How does a small protein hold on to a surface where oily side chains, charges and exposed backbone lie side by side? That was the problem posed by this site on a DUF6575 domain-containing protein from Chloroflexota. A strand and its adjoining loop mixed aspartates with leucines and tyrosines, while a neighbouring loop offered isoleucine, proline and methionine. A binder had to cover the oily parts without leaving buried polar groups short of partners.

The target sequence: MLSEIKGTLLPKPPLRRLSLDLVLDYYDRPRILLERDPEGQLYLVWWSDEDGDLERWICLPLGKSRLLAISSGAMSPREAMDNPEDGYLLAVDTDTTDTIVRAVKTTTAAFPQDALPRPEATLIIPMPVSL

The starting design, a 71-residue minibinder: HIKTPMEIFGEFVKQNLQNFLERFAKEMRKKGKKPPGDYTPEDKKDFQKKFKKFLKFIEESKKEFIRRNNQ

Modelled complex:
Amino acid sequence: MLSEIKGTLLPKPPLRRLSLDLVLDYYDRPRILLERDPEGQLYLVWWSDEDGDLERWICLPLGKSRLLAISSGAMSPREAMDNPEDGYLLAVDTDTTDTIVRAVKTTTAAFPQDALPRPEATLIIPMPVSL
Amino acid sequence: HIKTPMEIFGEFVKQNLQNFLERFAKEMRKKGKKPPGDYTPEDKKDFQKKFKKFLKFIEESKKEFIRRNNQ
């Protein structure tokens, strides 16, 4: 059973339909992605954990300066999540059909350490990404 | 030292391979299995299935990386 995440429960699925920009990590399916909403807002989408039929994803809004900082290695994904530009990130739970069943505005303080990127890990983005 | 495009892609592959192996090992530890002695033939088939998908992802990523860097 995934632990309840403290934060502001959103009254309906918060994310507009996201379009895939880039897959950054793959295991049995994509696990780290860059995606956009219809207004062009970029998100770092990070698989955090799973239990039974539920998966938990971290969705971090990224502006241009943060994307460049991460791409250059000047900022780790963990640092970006700990210091979000908008003051929050989203914890999004999905079922086996990829339907969002719960979404919470929160911070990294609400997560167990092993559900977040390691502080020392970098993220290699191998292609240009438009903002 | 400025990394070449192929060095960048090589680091991307290394990053993804390490993550893949770590995730598989974590999945097995949740089942109480320690490598390699506790892995059944079914576990090894599961690894091979997932690794094939991983390699396809790497191949497709390489094609796209080359395409964008040749423009």

The structures here were computed rather than measured, so every effect on binding is a prediction too. The binder met the target with two helices. A script chose the mutations, and each variant was built on, and compared with, the best design so far, which we will call the incumbent.

## Position 68

We begin in the binder's second helix with R68→E, which replaced an arginine resting against target M127. Under this mutation, predicted binding was far worse, and no reliable placement on the target emerged. Reversing the charge may have set up repulsion with the site's aspartates. The starting design remained the incumbent.

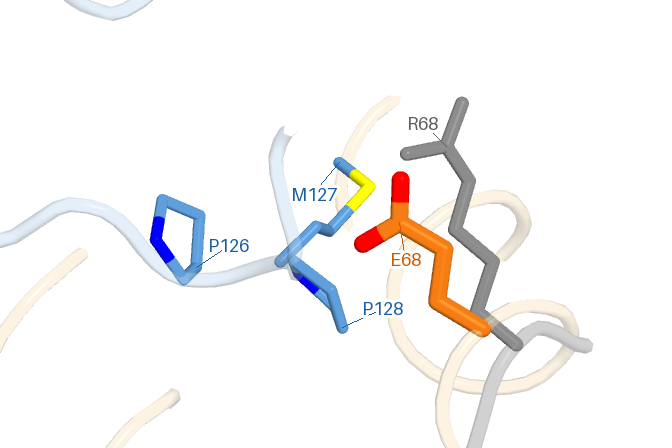
R68→E laid onto the earlier pose beside target P126, M127 and P128, with the old side chain gray, the new one orange and target residues blue. In every panel, a dashed line is a polar contact in that particular model; the text goes by what most predictions agree on, which may be fewer bonds.

## Positions 12, 16 and 23

Next came F12→D, N16→L and R23→K, all in the first helix. F12 had covered target L24, I124 and P126, while N16 hydrogen-bonded to the backbone of target L24 and Y26. R23 had formed a salt bridge with target D25 and lain against target Y27 and the similarly charged R31. From what the model said, the combination likely had little effect on binding. Yet the binder sat differently, and none of the new residues held a lasting contact, so the tie said little about their fit in the original arrangement. The incumbent stayed.

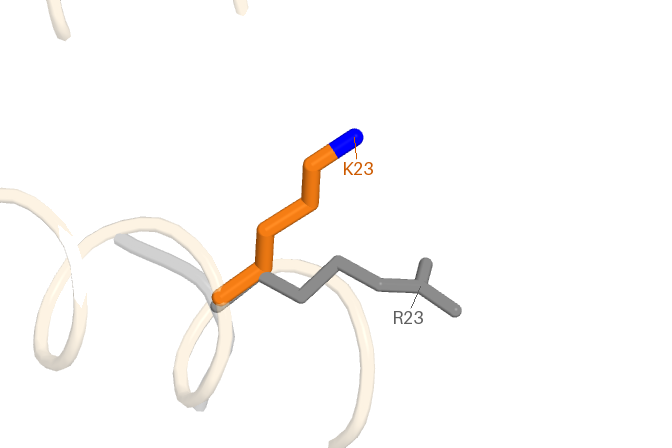
R23→K, with the old binder laid onto the new pose and no target residue near enough to draw.

## Position 12

What about F12→D alone, removing the ring from target L24, I124 and P126? For this variant, the interface was predicted to bind worse. Again the binder moved, and the aspartate found no steady partner. A small, charged group was probably a poor match for that oily patch, a cost the accompanying mutations had apparently offset before.

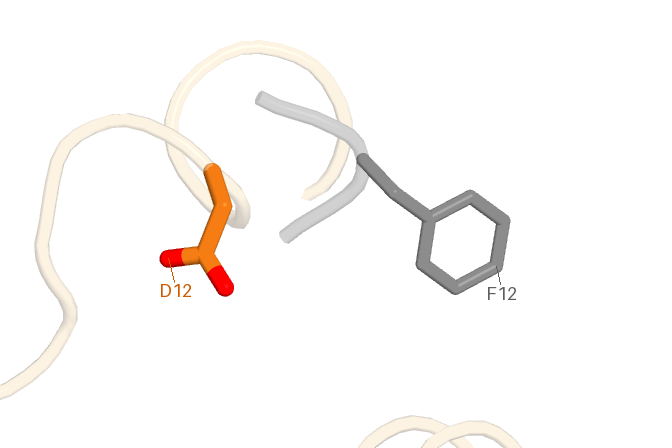
F12→D, with the old binder laid onto the new pose and no target residue within drawing range.

## Position 16

N16→T exchanged the asparagine that bonded to the backbone of target L24 and Y26 for a shorter, branched residue. Under this mutation, modelled binding was better, and the variant became the incumbent. The threonine only brushed target L24 and D25. Elsewhere, though, binder F57 gained contact with target D25, and binder R68 gained a salt bridge to target D21 and a hydrogen bond to its backbone. Perhaps the smaller residue let the second helix settle more favorably.

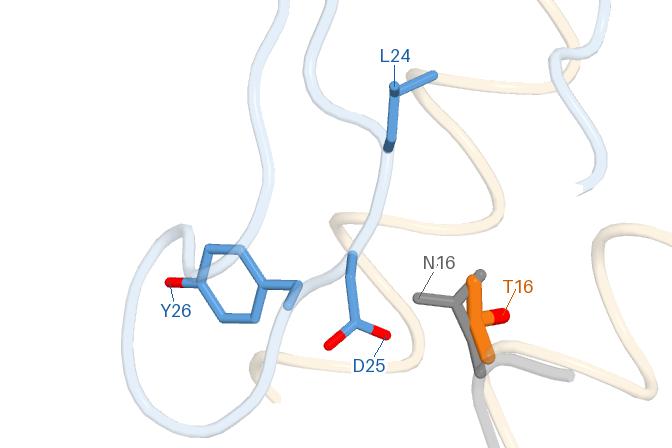
N16→T beside target L24, D25 and Y26.

## Positions 12, 20 and 23

F12→L, F20→Y and R23→W altered the ring on the oily patch, a ring against target Y27, and the arginine paired with target D25. According to the model, they likely diminished binding greatly. The complex had no dependable arrangement. Trading a salt bridge for a bulky tryptophan was a plausible cause, but could not be separated from the other changes.

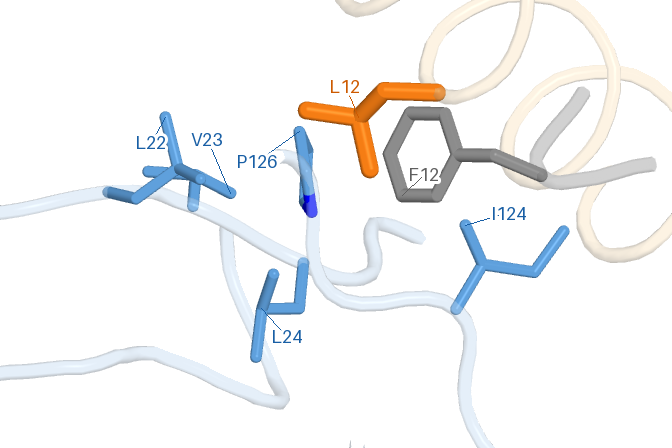
F12→L with target L22, V23, L24, I124 and P126.

## Positions 12, 64 and 69

F12→L returned, now with E64→N and N69→S in the second helix. In the incumbent, F12 covered its oily patch, E64 grazed target L22, and N69 lay against target P128. This interface was computed to bind worse. The leucine kept target I124 and P126 but lost L24, and the other two new residues made no lasting contact. Binder E11 and T16 gained packing on target I124 and D25, respectively, which seemingly did not make up for three shortened side chains.

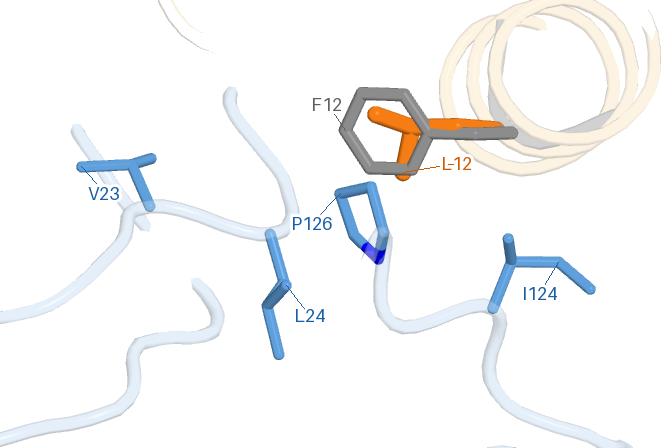
F12→L with target V23, L24, I124 and P126.

## Position 11

E11→L replaced a first-helix glutamate that only skimmed target I124. Under this mutation, predicted binding was better, so L11 joined T16 in the incumbent. The leucine touched that isoleucine just as lightly, but binder F9 now met target P126, and binder Q15 bonded to the backbone of target T122. Removing a charge beside an oily loop may have helped these neighbours settle.

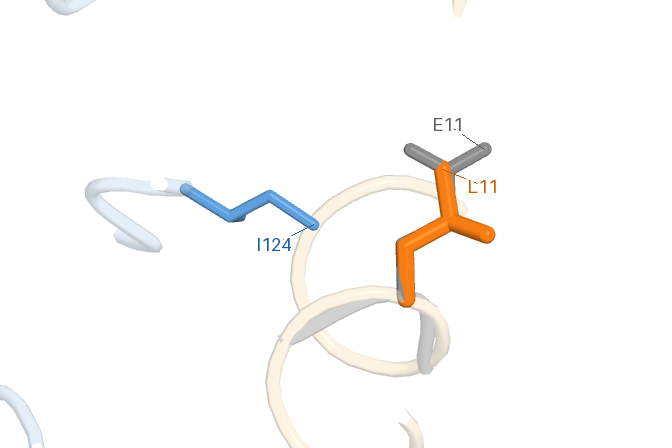
E11→L beside target I124.

## Positions 8, 20 and 23

I8→W, F20→M and R23→V ran along the first helix, where I8 had touched target P126, F20 had met target Y27, and R23 had paired with target D25. The model indicated that binding likely fell sharply, and it could not place the binder with confidence. Crowding at one end, or losing a ring and a charge at the other, could each have contributed.

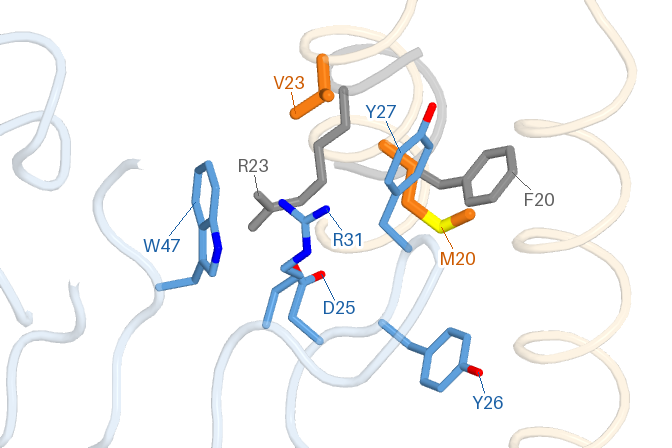
R23→V and F20→M laid onto the earlier pose, with target D25, Y26, Y27, R31 and W47.

## Position 15

Q15→D changed a glutamine that lay against target I124 and hydrogen-bonded to the backbone of target T122 and I124. For this variant, the interface was expected to bind far worse, with no trustworthy pose. Consider the chemistry: glutamine can donate hydrogen bonds to backbone carbonyls, whereas charged aspartate is shorter and can only accept them. That difference probably undid the attachment to the loop.

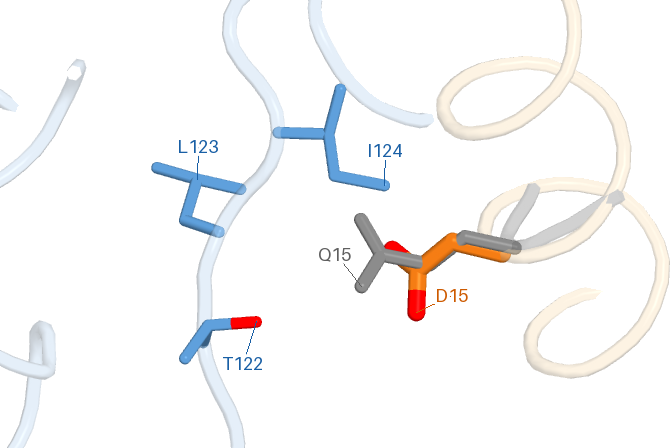
Q15→D laid onto the earlier pose beside target T122, L123 and I124.

## Positions 11, 54 and 57

L11→P, F54→Y and F57→I involved both helices. L11 and F54 had lightly touched target I124 and Y26, respectively, while F57 spread across target V23, D25 and Y26. Under these mutations, modelled binding was far worse, and the binder's position was uncertain. Proline may have disturbed the first helix, and isoleucine may have covered less of the strand, though neither was tested alone.

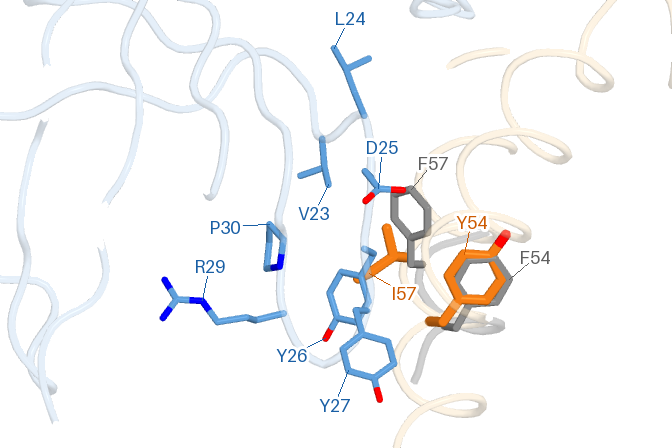
F57→I and F54→Y laid onto the earlier pose, with target residues including V23, D25 and Y26.

## Positions 9, 20 and 26

F9→E, F20→Y and K26→A replaced rings on target P126 and Y27 and a lysine that just reached target D114. From what the model said, they likely weakened binding severely. The tyrosine still met target Y27, but the glutamate scarcely reached the proline and the alanine had no stable partner. The binder shifted, losing backbone bonds to target T122 and D21. A charge beside the oily loop was one possible cause.

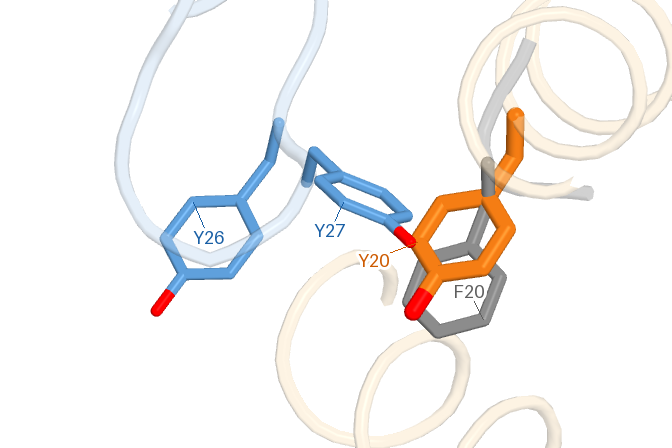
F20→Y beside target Y26 and Y27.

## Position 27

E27→A trimmed a binder glutamate that lay against target Y27 and hydrogen-bonded to it, close to the negative charge of target D28. This interface was predicted to bind about the same, and the mutation was not kept. Alanine only grazed the tyrosine, while other contacts came and went along the target's oily loop. Relief from repulsion may have balanced the lost hydrogen bond.

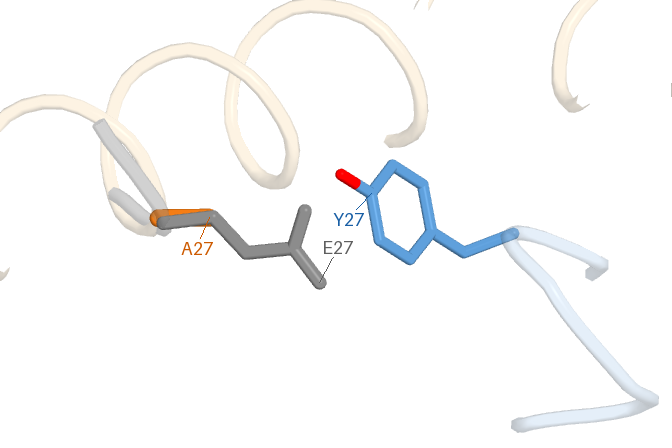
E27→A beside target Y27.

## Position 13

V13→M changed a first-helix residue with no regular target contact. Under this mutation, computed binding was worse. Methionine found no partner either. Binder L11 and F65 gained some packing, while backbone bonds to target T122 and P128 disappeared. The effect appeared indirect, and contacts at the mutated position did not explain it.

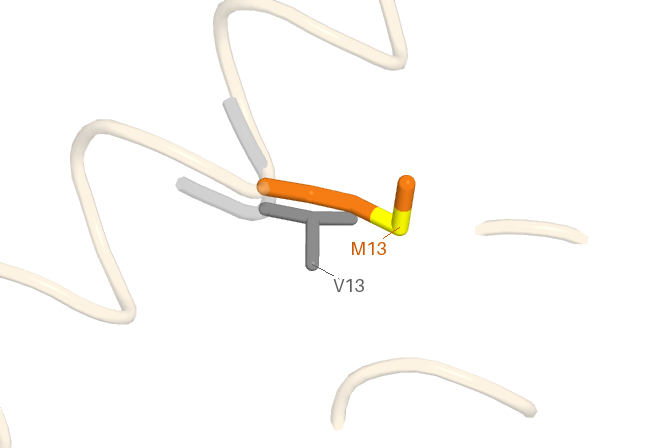
V13→M, with no target residue close enough to draw.

## Positions 20, 50 and 64

F20→V, K50→M and E64→Y came together. F20 had rested on target Y27, K50 on target Y27 and D28, and E64 on target M127. The model suggested a large loss of binding. Those contacts survived except the one to target D28, but binder F9 left target P126 and the bond to target T122 vanished, despite some new packing nearby. A poorer fit around target Y27 was conceivable, though the contacts hardly accounted for so large a drop.

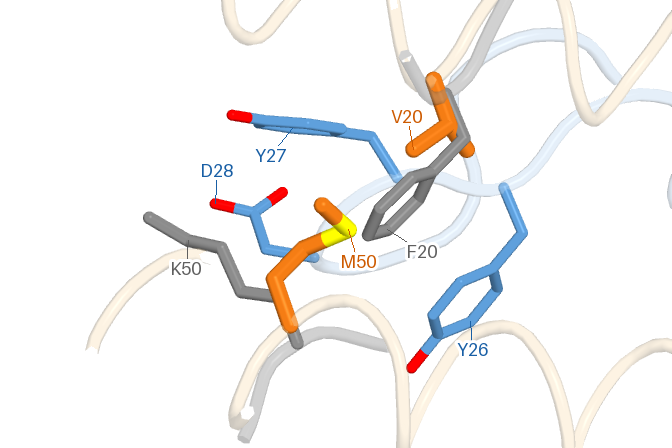
K50→M and F20→V with target Y26, Y27 and D28.

## Positions 9, 24 and 54

F9→E, F24→L and F54→L removed rings that had touched target P126, Y27 and, faintly, Y26. For this variant, the interface was predicted to bind far worse. The glutamate held no steady contact, both leucines merely brushed their tyrosines, and binder F12 and Q15 lost their links to target I124 and T122. Thinner hydrophobic coverage was a reasonable explanation. F9→E had now featured in two large declines, but never alone.

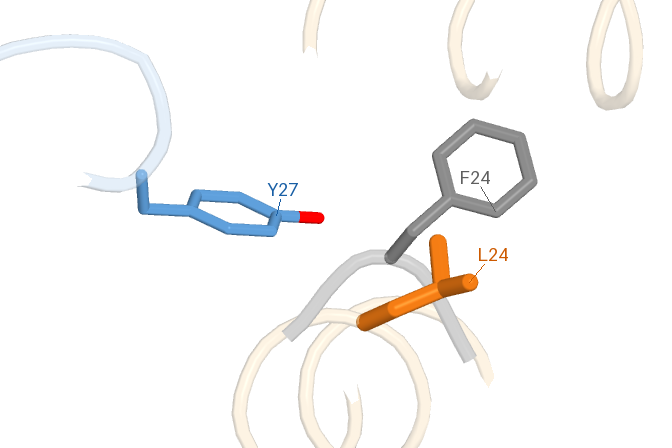
F24→L beside target Y27.

## Position 64

E64→I put an oily side chain where glutamate had leaned on target M127. Under this mutation, expected binding was essentially unaffected, and the incumbent stayed. Isoleucine reached both target L22 and M127, but binder F65 lost contact with that methionine, so gain and loss may have cancelled.

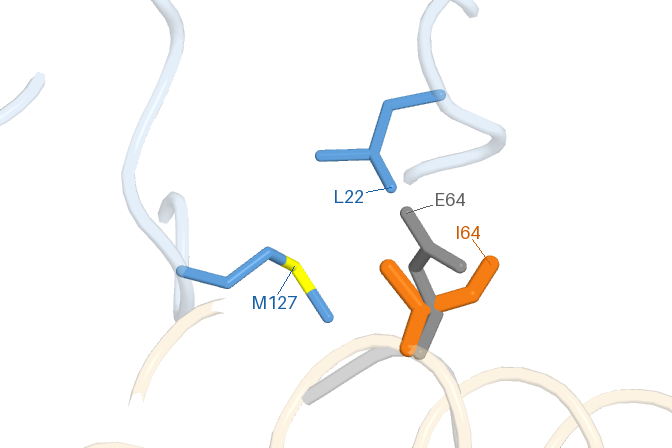
E64→I with target L22 and M127.

## Position 23

R23→E reversed the charge of the arginine that paired with target D25 and lay along target Y27 and R31. By the model's account, it likely diminished binding greatly, leaving no convincing pose. Glutamate might have suited the positive target R31, but turning the salt bridge into a repulsion probably mattered more.

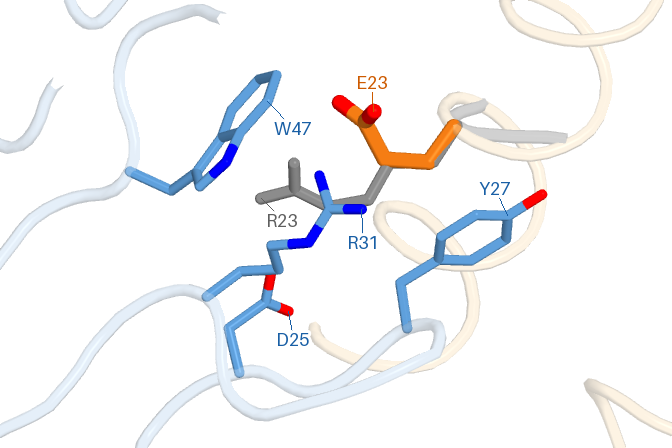
R23→E laid onto the earlier pose, with target D25, Y27, R31 and W47.

## Positions 35, 62 and 65

P35→S, in a binder loop, accompanied K62→Y and F65→S in the second helix. Of the old residues, only F65 had consistently touched the target, at M127. This interface was computed to bind better, and all three mutations entered the incumbent. S65 kept that contact and added a hydrogen bond to the backbone of target P126, while S35 and Y62 had no steady partners. The new bond offered a plausible explanation, although no variant isolated it.

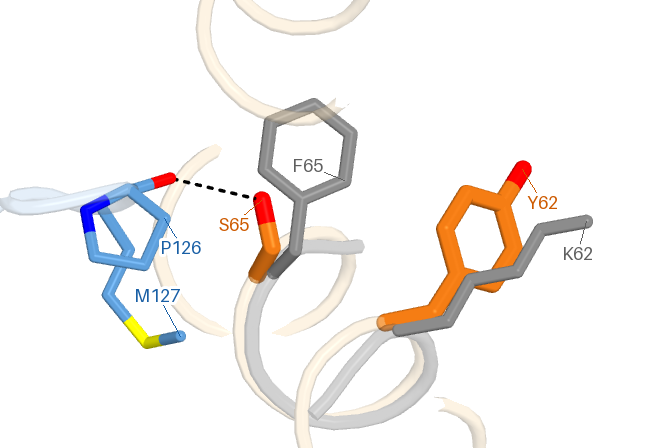
F65→S and K62→Y, shown with target P126 and M127.

## Position 20

F20→L swapped the ring against target Y27 for a smaller aliphatic group. Under this mutation, predicted binding was worse. Leucine still met the tyrosine, and binder L11 gained packing on target I124, but the hydrogen bonds from binder Q15 to target T122 and binder T16 to target D25 were lost, as was binder K50's contact with target D28. Phenylalanine's broad face may have helped seat the helix.

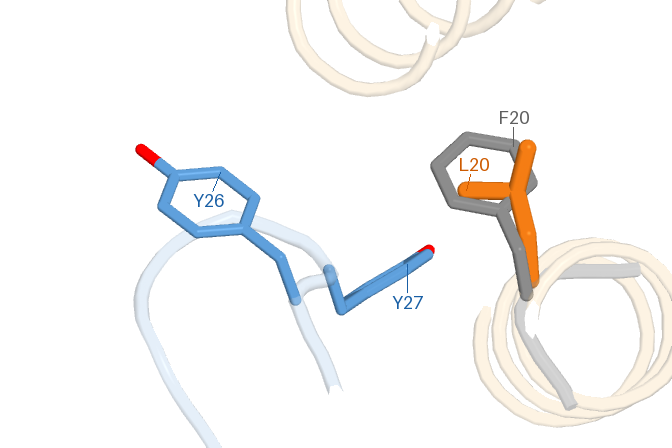
F20→L beside target Y26 and Y27.

## What the predictions favored

The best design carried E11→L, N16→T, P35→S, K62→Y and F65→S. It was predicted to bind far better than the start, with a confidently modelled interface.

Its sequence: HIKTPMEIFGLFVKQTLQNFLERFAKEMRKKGKKSPGDYTPEDKKDFQKKFKKFLKFIEESYKESIRRNNQ

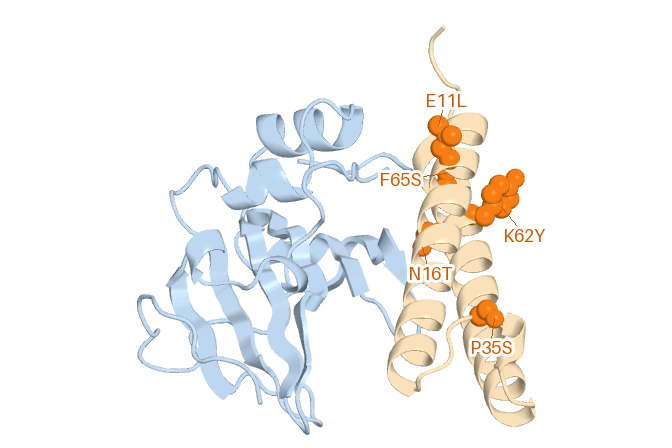
The whole final complex, with the target pale blue, the binder pale orange and side chains that differ from the start as orange spheres.

So what did this target want? The predictions favored hydrophobic cover for target L24, I124 and P126, supplied by binder I8, F9 and F12, with leucine preferred to glutamate at position 11. Around target Y26 and Y27, the best design kept binder F20, F24 and F57, flanked by K50 and K53. Single mutations supported the rings at 12 and 20, whereas evidence for the other rings came from combinations.

On the polar side, the predictions favored binder Q15 reaching the loop backbone, threonine over asparagine at 16, and arginines at 23 and 68 facing target D25 and D21. Binder N19 and S65 added hydrogen bonds whose separate worth was untested, while binder positions 27 and 64 tolerated alanine and isoleucine, respectively. The clearest things to avoid were acidic residues at binder positions 15, 23 and 68, followed by aspartate alone at 12, methionine at 13 and leucine at 20.